Mutating a minibinder against a putative addiction module antidote protein

The target is a putative addiction module antidote protein from Chloroflexota.

Target sequence: MELKKFDVIDFLDSDEALVEYLNAALAENDPKYFAKALGNVARAKGMSSVSEVSGVGRQSLYRALSEEGNPRIDTLFKILEALNVRLAVTASG

Starting binder sequence: GDEEVLRRVPIFQKPFYRFVVEKMKRERGVDLSLSEAEALAKVEEIRPLVSEKLYEAMVELVRFAHQ

Backbone model:
């Protein structure tokens, strides 16, 4: 049976929801899920605004936040700062 | 449990449905090890606290889990 496909952006209606969604993507422990999730959050906030605040060019931002994206760590941190979030590290058990 | 069900979720829907499961757990302690009837009853308690679309996603996931 196929699960219904929902548009994730419809659910990103608060900062709490954005953080919860990003953490869910991180829990998959695969960079393509996190890059895609950041892309969904960036689109919810506005790609032009994220581009302007982060200093990352618009085309570079689309590429970095695609499934095939592999942004440098410094680029990633600029994007996270523009989204008003930061990463935290937890032990696995 | 939750991880067994999430493993069955299609690849690019996993982060979304993990977000849904975490919302269910946060609101009322609903997880996917409960029986379908118990899980659906608790999701009905969550319904007034969340958007209609999020409620739909919760019901969808619970039913998927018990297939």
């Amino acid at each position: 049976m196929e699960l219904k496909k929902f548009d994730v952006i419809d659910f990103l209606d608060s900062d709490e929801a954005l953080v919860e969604y990003l953490n869910a993507a991180l829990a998959e422990n695969d960079p393509k899920y996190f890059a895609k999730a950041l892309g969904n959050v960036a689109r919810a906030k506005g790609m032009s605004s994220v581009s302007e605040v982060s200093g990352v060019g618009r085309q570079s931002l689309y590429r970095a936040l695609s499934e095939e994206g592999n942004p440098r760590i410094d680029t990633l941190f600029k994007i996270l700062e523009a989204l008003n979030v930061r990463l935290a590290v937890t032990a696995s058990g | 449990g939750d991880e067994e069900v999430l493993r069955r979720v299609p690849i690019f829907q996993k982060p979304f449905y993990r977000f849904v499961v975490e919302k269910m757990k946060r609101e009322r302690g609903v997880d996917l090890s409960l029986s379908e009837a118990e899980a659906l009853a608790k999701v009905e308690e969550i319904r007034p606290l969340v958007s209609e679309k999020l409620y739909e996603a919760m019901v969808e996931l619970v039913r998927f889990a018990h297939q």

All structures and binding outcomes here are computational predictions, and none has been measured.

Problem. The starting design is the first incumbent, the design to beat. What happens on mutating its leucine 54 to methionine?

Solution. The mutant is predicted to bind more tightly and becomes the incumbent. In the binder's helix 4, both side chains rest against target Phe11. Binder Ala57 now also reaches that ring, and binder Lys53 settles against target Asp10, although binder Lys23 loses its salt bridge to target Glu20. Flexible, unbranched methionine may let the helix fit more closely around the ring.

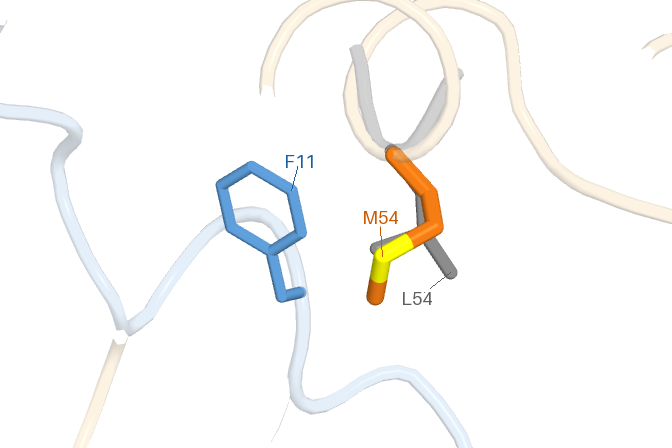
Leucine 54 to methionine beside target Phe11, with the old side chain gray, the new one orange and the target's residues blue. Dashes in these pictures mark polar contacts in a single prediction; the text follows the consensus of the predictions, so the two can differ.

Problem. How does the new incumbent respond to changing arginine 18 to histidine, methionine 54 to arginine and glutamate 60 to arginine?

Solution. It is predicted to bind far more weakly, and the mutant is set aside. No reliable pose emerges, so only the old contacts offer clues. Binder Arg18 pairs with target Glu28, binder Met54 covers target Phe11, and binder Glu60 hydrogen bonds to the backbone of target Lys4. Disturbing any of these could contribute.

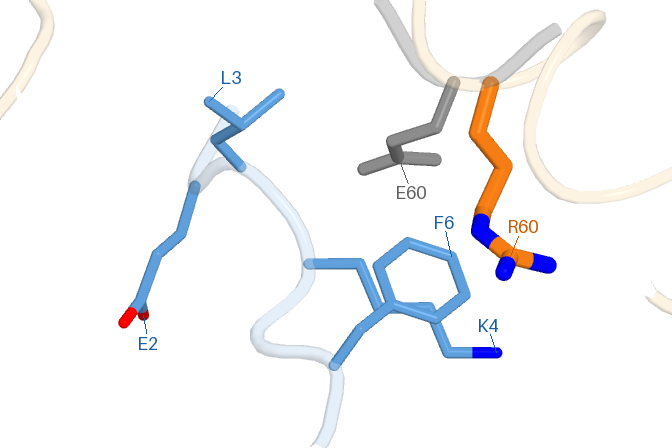
Glutamate 60 to arginine, overlaid on the incumbent's pose, with target Glu2, Leu3, Lys4 and Phe6.

Problem. What does arginine 18 to alanine, in the binder's helix 2, do alone?

Solution. This mutant is predicted to bind more weakly, so the incumbent stays. Arginine lies across target Ala24 and Ala27 and ends in a salt bridge with target Glu28, whereas alanine only grazes Ala24 and Glu28. Binder Pro15 gains contact with target Tyr21 and binder Lys23 regains its bridge to target Glu20, but these apparently cannot replace the missing reach and charge.

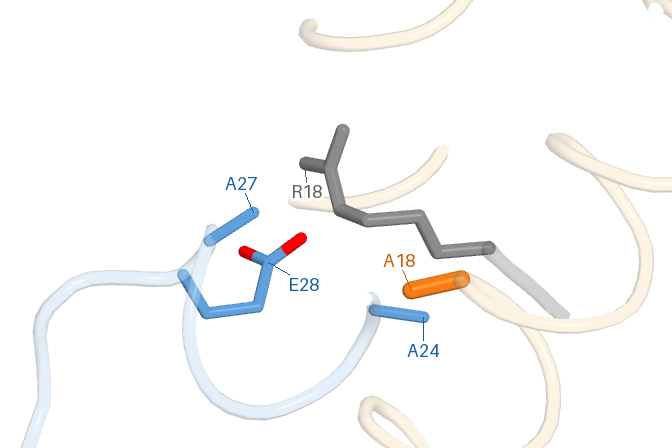
Arginine 18 to alanine, with target Ala24, Ala27 and Glu28.

Problem. Helix 2 now takes isoleucine 11 to glycine, phenylalanine 12 to glutamate and phenylalanine 19 to methionine. How does this compare?

Solution. The combination is predicted to bind more tightly, and all three mutations enter the incumbent. Binder Gly11 keeps little of isoleucine's contact with target Tyr33. Binder position 12 leaves target Lys32 and Glu67 to form a salt bridge with target Lys5, while binder Met19 meets target Glu20 and Tyr21 as phenylalanine does. Binder Gln13 loses a hydrogen bond to the target's Lys4 backbone. The new charge pair may outweigh the losses, but no mutation can be credited individually.

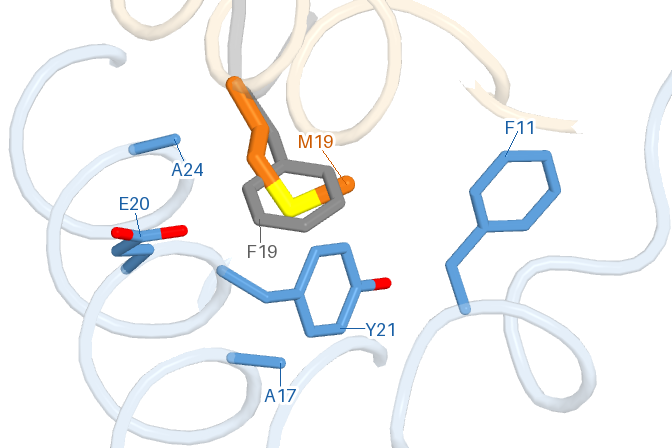
Phenylalanine 19 to methionine among target Phe11, Ala17, Glu20, Tyr21 and Ala24.

Problem. On this background, what follows from changing the binder's arginine 18 to isoleucine?

Solution. Binding is predicted to be much weaker, and arginine stays. Isoleucine still touches target Ala24 and Glu28, but it misses target Ala27 and cannot form the salt bridge. Binder Met19 also loses contact with target Glu20. Taken with the alanine mutant, this suggests that a nonpolar side chain is a poor substitute for a long, positive one here.

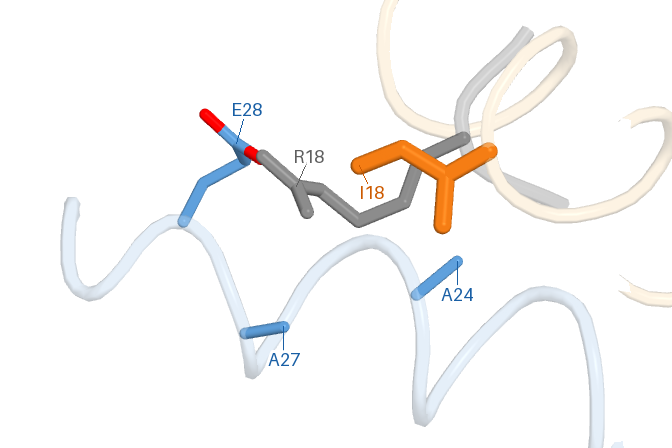
Arginine 18 to isoleucine, facing target Ala24, Ala27 and Glu28.

Problem. Suppose the binder changes glycine 11 to alanine, arginine 18 to glutamine and glutamate 60 to methionine. What is the result?

Solution. The mutant is predicted to bind far more weakly and is dropped. Its placement on the target is too uncertain to read new contacts from. Neutral glutamine cannot make a salt bridge with target Glu28, which is a plausible cause, though the other mutations may share the blame.

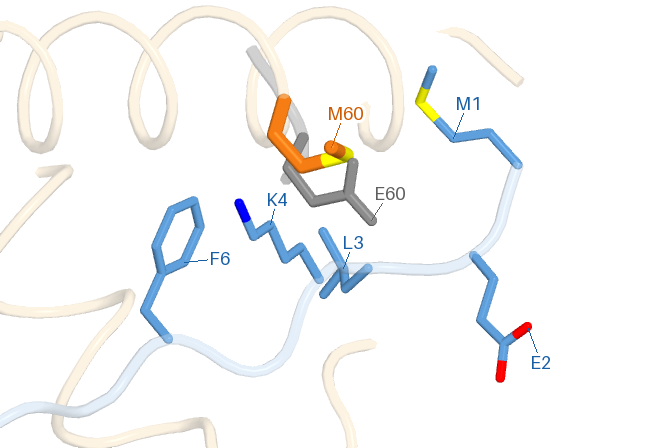
Glutamate 60 to methionine near target Met1, Glu2, Leu3, Lys4 and Phe6.

Problem. What about pairing glutamate 12 to alanine with arginine 18 to glutamine in the binder?

Solution. The pair is predicted to bind much more weakly, leaving the incumbent in place. Binder Ala12 gives up the bridge to target Lys5 and merely brushes target Tyr33. Binder Gln18 touches target Ala24 but no longer reaches Ala27 or Glu28. Each mutation removes a charge pair, which probably explains the decline, but their shares cannot be separated.

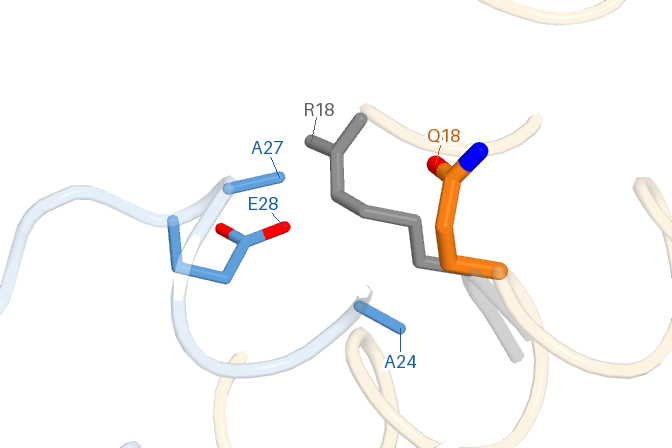
Arginine 18 to glutamine beside target Ala24, Ala27 and Glu28.

Problem. How does the binder fare with phenylalanine 16 to isoleucine, glutamate 60 to valine and phenylalanine 64 to leucine?

Solution. It is predicted to bind far more weakly, so none is kept. Binder Ile16 still meets target Phe6, Val8 and Phe11. In helix 4, however, binder Val60 loses the hydrogen bond to the target's Lys4 backbone along with most of its packing, and binder Leu64 hardly reaches target Leu3. The bridge from binder Glu12 to target Lys5 also goes. Shrinking these side chains together may leave the target's hydrophobic surface poorly covered.

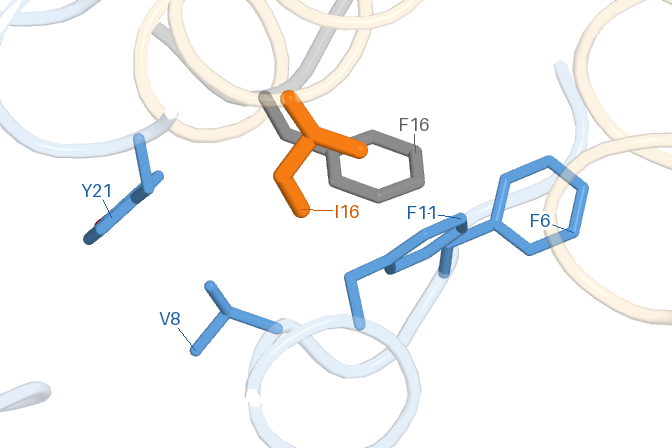
Phenylalanine 16 to isoleucine, with target Phe6, Val8, Phe11 and Tyr21.

Problem. Consider changing the binder's methionine 19 to phenylalanine and phenylalanine 64 to threonine. Which way does the prediction go?

Solution. The mutant is predicted to bind more tightly and takes over as incumbent. The restored ring of binder Phe19 adds target Phe11 to its contacts with Glu20 and Tyr21. Binder Thr64 keeps target Leu3 and adds target Met1, which binder Arg8 now touches too. Binder Gln13 leaves target Lys5 and hydrogen bonds to the backbone of target Leu3 and Lys4. The gain could come from the ring, from a closer fit to the target's N-terminal stretch, or from both.

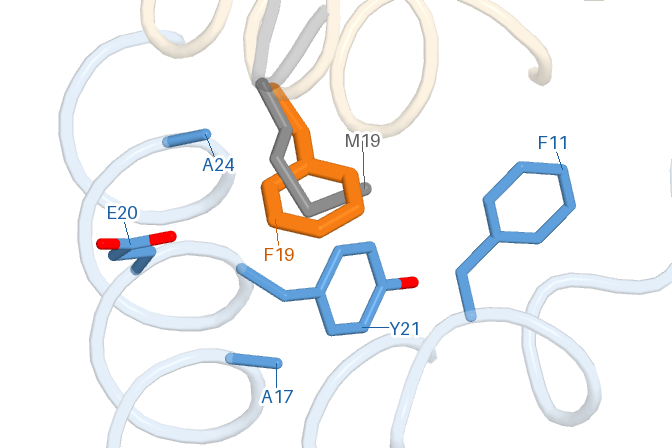
Methionine 19 to phenylalanine among target Phe11, Ala17, Glu20, Tyr21 and Ala24.

Problem. What comes of changing this incumbent's arginine 8 to phenylalanine, phenylalanine 19 to aspartate and methionine 54 to tyrosine?

Solution. Predicted binding is far weaker, and the incumbent stands. There is no dependable model of the complex. Aspartate would replace a packed ring with a negative charge near target Glu20, and tyrosine might crowd target Phe11, but both explanations are conjecture.

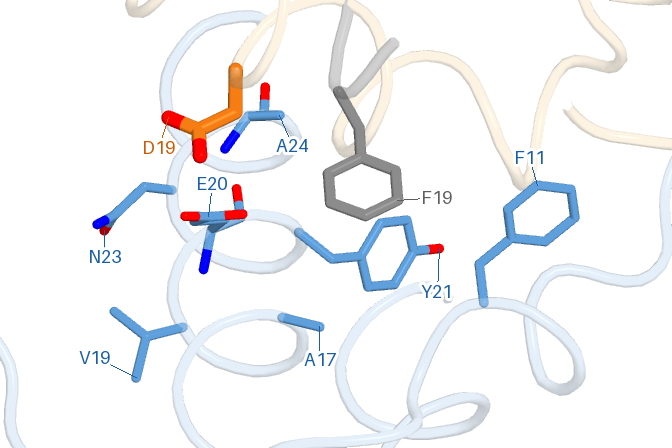
Phenylalanine 19 to aspartate, overlaid on the incumbent's pose, with target residues including Phe11, Glu20 and Tyr21.

Problem. Take tyrosine 17 to phenylalanine, arginine 18 to glutamine and threonine 64 to leucine. How does that binder compare?

Solution. It is predicted to bind much more weakly and is discarded. No trustworthy pose is found. In the incumbent, binder Tyr17 lies against target Leu3 and Phe6 and hydrogen bonds to the target's Lys4 backbone. Removing its hydroxyl while also removing the charge facing target Glu28 may cost the binder important polar anchors.

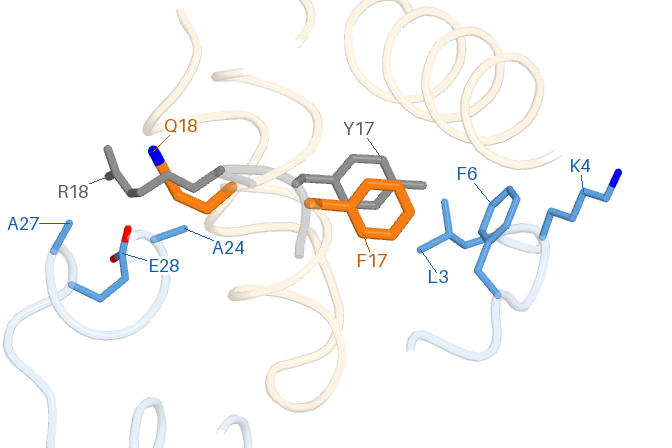
Arginine 18 to glutamine and tyrosine 17 to phenylalanine, with target Leu3, Lys4, Phe6, Ala24, Ala27 and Glu28.

Problem. What is the effect on the binder of glutamate 12 to methionine, phenylalanine 19 to tryptophan and threonine 64 to valine?

Solution. The mutant is predicted to bind about as tightly as the incumbent, which stays. Binder Met12 trades the bridge to target Lys5 for contact with target Lys32, Tyr33, Lys36 and Glu67. Binder Trp19 keeps the old ring's partners, adds target Val8, Leu12 and Ala17, and hydrogen bonds to target Glu20. Binder Val64 has the same neighbors as threonine. Hydrogen bonds from binder Gly11 to target Tyr33 and from binder Gln13 to target Leu3 disappear, perhaps offsetting the extra packing.

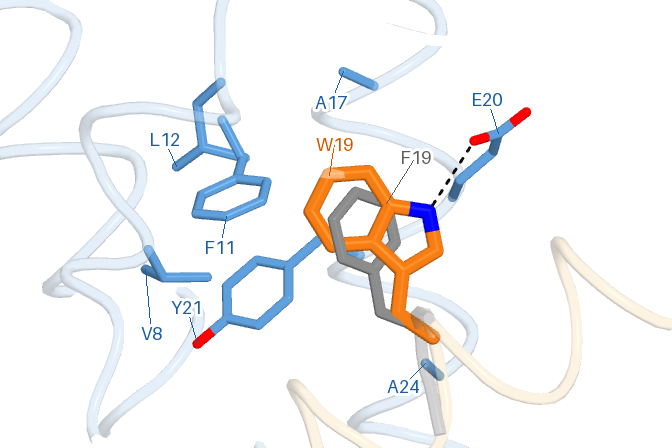
Phenylalanine 19 to tryptophan, with target Val8, Phe11, Leu12, Ala17, Glu20, Tyr21 and Ala24.

Problem. What if the binder's only mutation is phenylalanine 19 to alanine?

Solution. It is predicted to bind far more weakly, so phenylalanine remains. Alanine loses target Phe11, Glu20 and Tyr21 and makes only glancing contact with target Ala24. Binder Gln13 also shifts its hydrogen bonding from the backbone of target Leu3 and Lys4 to that of Phe6. Because this mutation stands alone, it is good evidence that position 19 needs bulk.

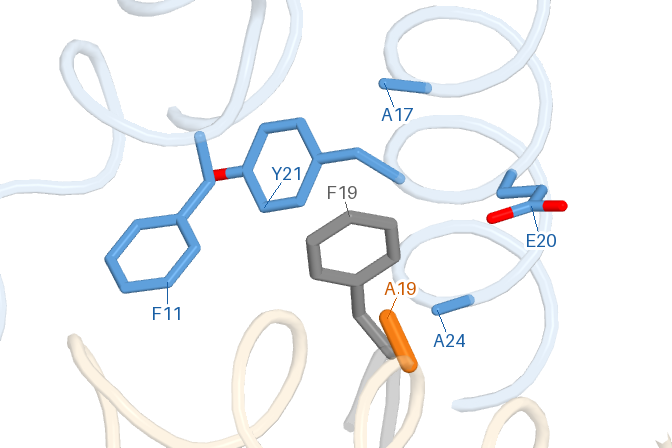
Phenylalanine 19 to alanine, facing target Phe11, Ala17, Glu20, Tyr21 and Ala24.

Problem. How do glycine 11 to alanine and arginine 26 to glutamate, both in helix 2, affect the binder?

Solution. Together they are predicted to weaken binding greatly, and neither is carried forward. Binder Ala11 preserves the backbone hydrogen bond to target Tyr33. Binder position 26 goes from a salt bridge with target Glu20 to a negative charge close to target Glu16 and Glu20. Other contacts fall away, including binder Phe19 with target Phe11. Repulsion is the likeliest cause, although the alanine is not tested separately.

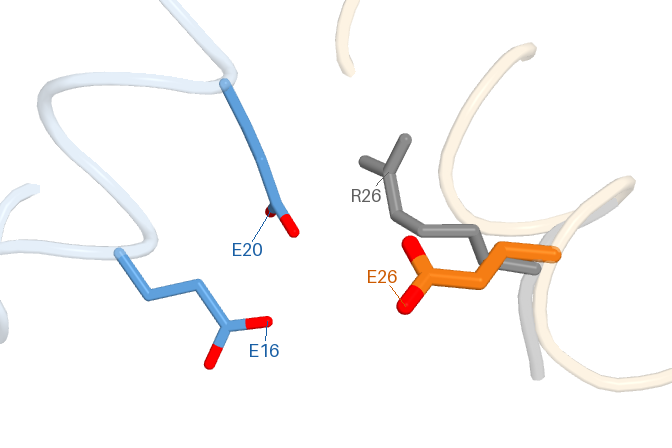
Arginine 26 to glutamate near target Glu16 and Glu20.

Problem. Now the binder takes arginine 8 to tyrosine, proline 10 to tyrosine and alanine 57 to tryptophan. What happens?

Solution. The mutant is predicted to bind much more weakly and is not kept. Its bound arrangement is uncertain. In the incumbent, Arg8 in helix 1 touches target Met1, the loop residue Pro10 skims target Met1 and Leu3, and Ala57 sits against target Phe6 and Phe11. Tryptophan may not fit in that last space, and losing proline could alter the loop.

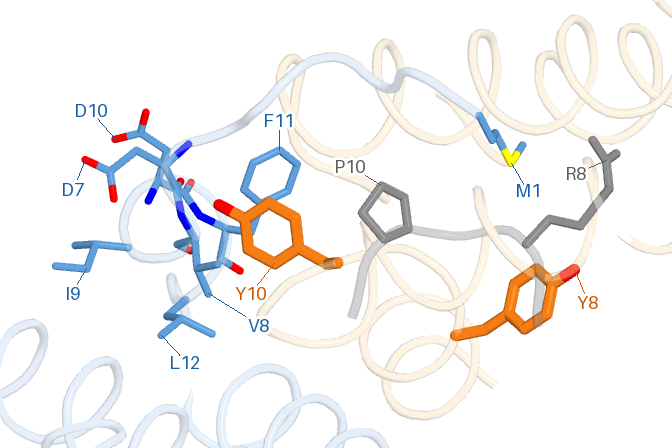
Arginine 8 to tyrosine and proline 10 to tyrosine, overlaid on the incumbent's pose, with target Met1 and Asp7 through Leu12.

Problem. Where does a binder with lysine 14 to arginine, phenylalanine 19 to methionine and glutamate 60 to aspartate stand?

Solution. It is predicted to bind more weakly, so the incumbent holds. Binder Arg14 adds a salt bridge to the existing contact with target Glu28, but binder Met19 loses target Phe11. The shorter binder Asp60 keeps the hydrogen bond to the target's Lys4 backbone while losing target Leu3 and Phe6. Binder Glu12 also parts from target Lys5. These losses seem to outweigh the added bridge.

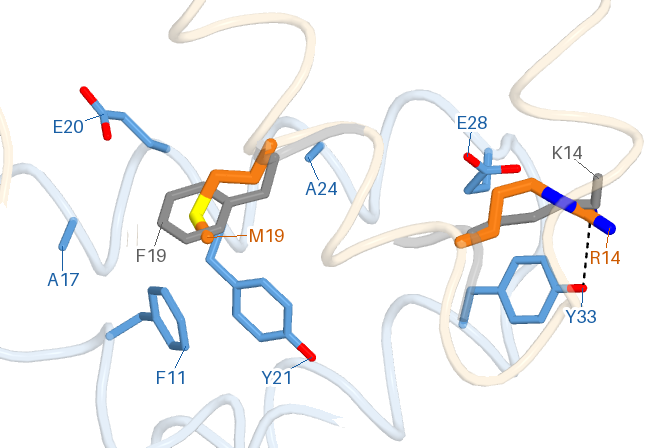
Phenylalanine 19 to methionine and lysine 14 to arginine, with target residues including Phe11, Glu20, Tyr21 and Glu28.

Problem. What do arginine 18 to valine and alanine 57 to isoleucine do to the binder?

Solution. Far weaker binding is predicted, and both are dropped. The mutant cannot be placed on the target with confidence. Valine offers no charge to target Glu28, and isoleucine may be too bulky beside target Phe6 and Phe11. Since replacing binder Arg18 is costly by itself, this says little about position 57.

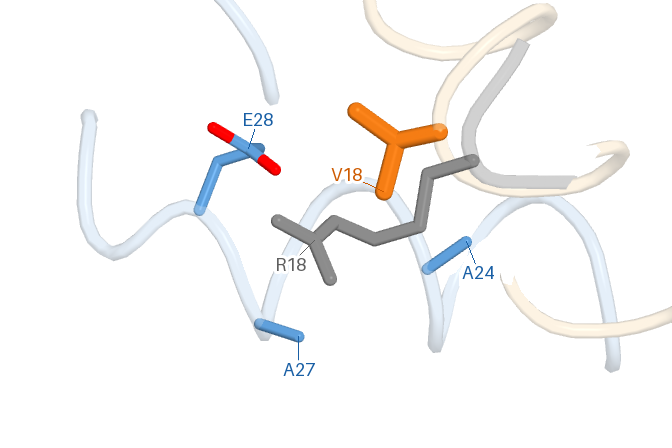
Arginine 18 to valine, with target Ala24, Ala27 and Glu28.

Problem. How does the binder respond to glutamate 12 to tyrosine, glutamate 60 to alanine and threonine 64 to tyrosine?

Solution. Predicted binding is essentially unchanged, and the incumbent is retained. Binder Tyr12 exchanges the bridge to target Lys5 for contact with target Lys32, Tyr33, Lys36 and Glu67. Binder Ala60 loses glutamate's hydrogen bond and most of its packing, while binder Tyr64 keeps target Leu3 but not Met1. In possible compensation, binder Glu56 forms a salt bridge with target Lys4, and binder Gln67 hydrogen bonds to the target's Met1 backbone. Binder Glu60 thus appears dispensable in this setting.

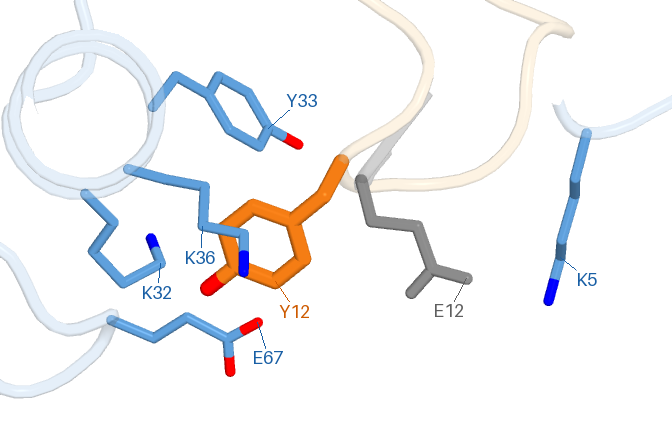
Glutamate 12 to tyrosine, with target Lys5, Lys32, Tyr33, Lys36 and Glu67.

Problem. What results from changing the binder's arginine 18 to glutamine, lysine 23 to histidine and glutamate 60 to methionine?

Solution. The mutant is predicted to bind far more weakly and is set aside. Without a credible pose, its contacts cannot explain why. Binder Lys23 has only marginal contact with target Glu20 in the incumbent, so suspicion falls more on the loss of binder Arg18, with a possible contribution from position 60.

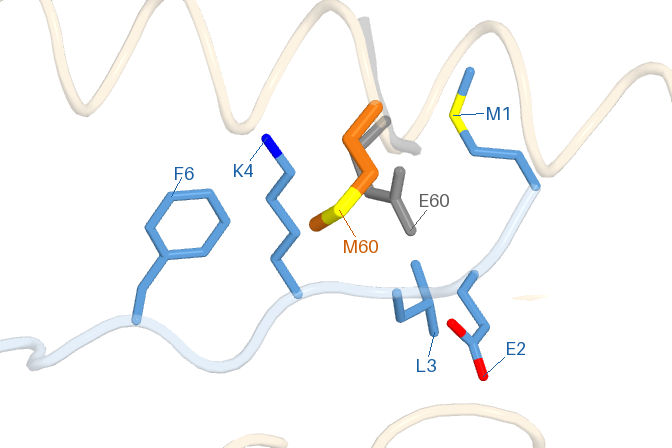
Glutamate 60 to methionine beside target Met1, Glu2, Leu3, Lys4 and Phe6.

The best design overall is the remaining incumbent, which is predicted to bind far more tightly than the start and has a confidently modelled interface. It carries isoleucine 11 to glycine, phenylalanine 12 to glutamate, leucine 54 to methionine and phenylalanine 64 to threonine, with position 19 back at phenylalanine.

Final binder sequence: GDEEVLRRVPGEQKPFYRFVVEKMKRERGVDLSLSEAEALAKVEEIRPLVSEKMYEAMVELVRTAHQ

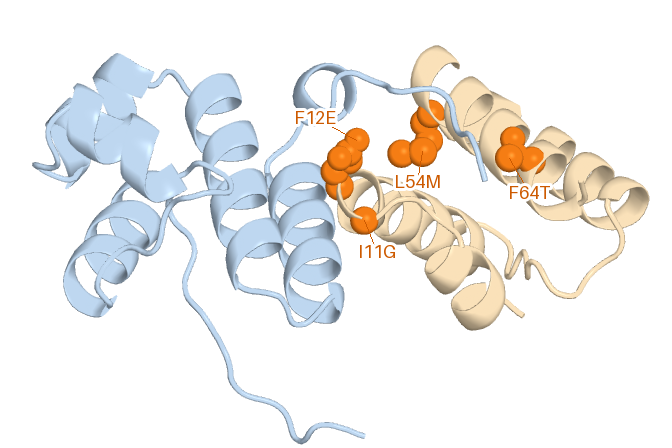
The whole final complex, with the target pale blue, the binder pale orange and side chains that differ from the start as orange spheres.

Against this target, the predictions favor a binder whose helices 2 and 4 cover the hydrophobic surface of target Leu3, Phe6, Val8, Phe11 and Tyr21. Binder position 19 needs a large hydrophobic side chain: phenylalanine serves well, methionine and tryptophan are tolerated in some combinations, and alanine is very costly. Methionine is preferred to leucine at binder position 54. Binder Phe16, Tyr17 and the small Ala57 also line this surface and seem worth keeping, though each is only changed alongside other residues.

The predictions also favor positive charges facing the target's acidic residues. The clearest case is binder Arg18 opposite target Glu28, since every mutant that replaces it fares worse. Binder Arg26 opposite target Glu20 appears to play a similar part, as may the untested binder Lys53 opposite target Asp10.

Along the target's N-terminal stretch, the best model has binder Gln13, Tyr17 and Glu60 hydrogen bonding to the backbone, Glu12 pairing with target Lys5, and Thr64 resting on target Met1 and Leu3. Binder positions 12 and 64 accept varied side chains, while most mutants that alter position 60 do poorly. Above all, the predictions argue against removing the long, positive side chain at binder position 18 or hollowing out position 19 and, less certainly, against putting an acid at 26 or bulk at 57.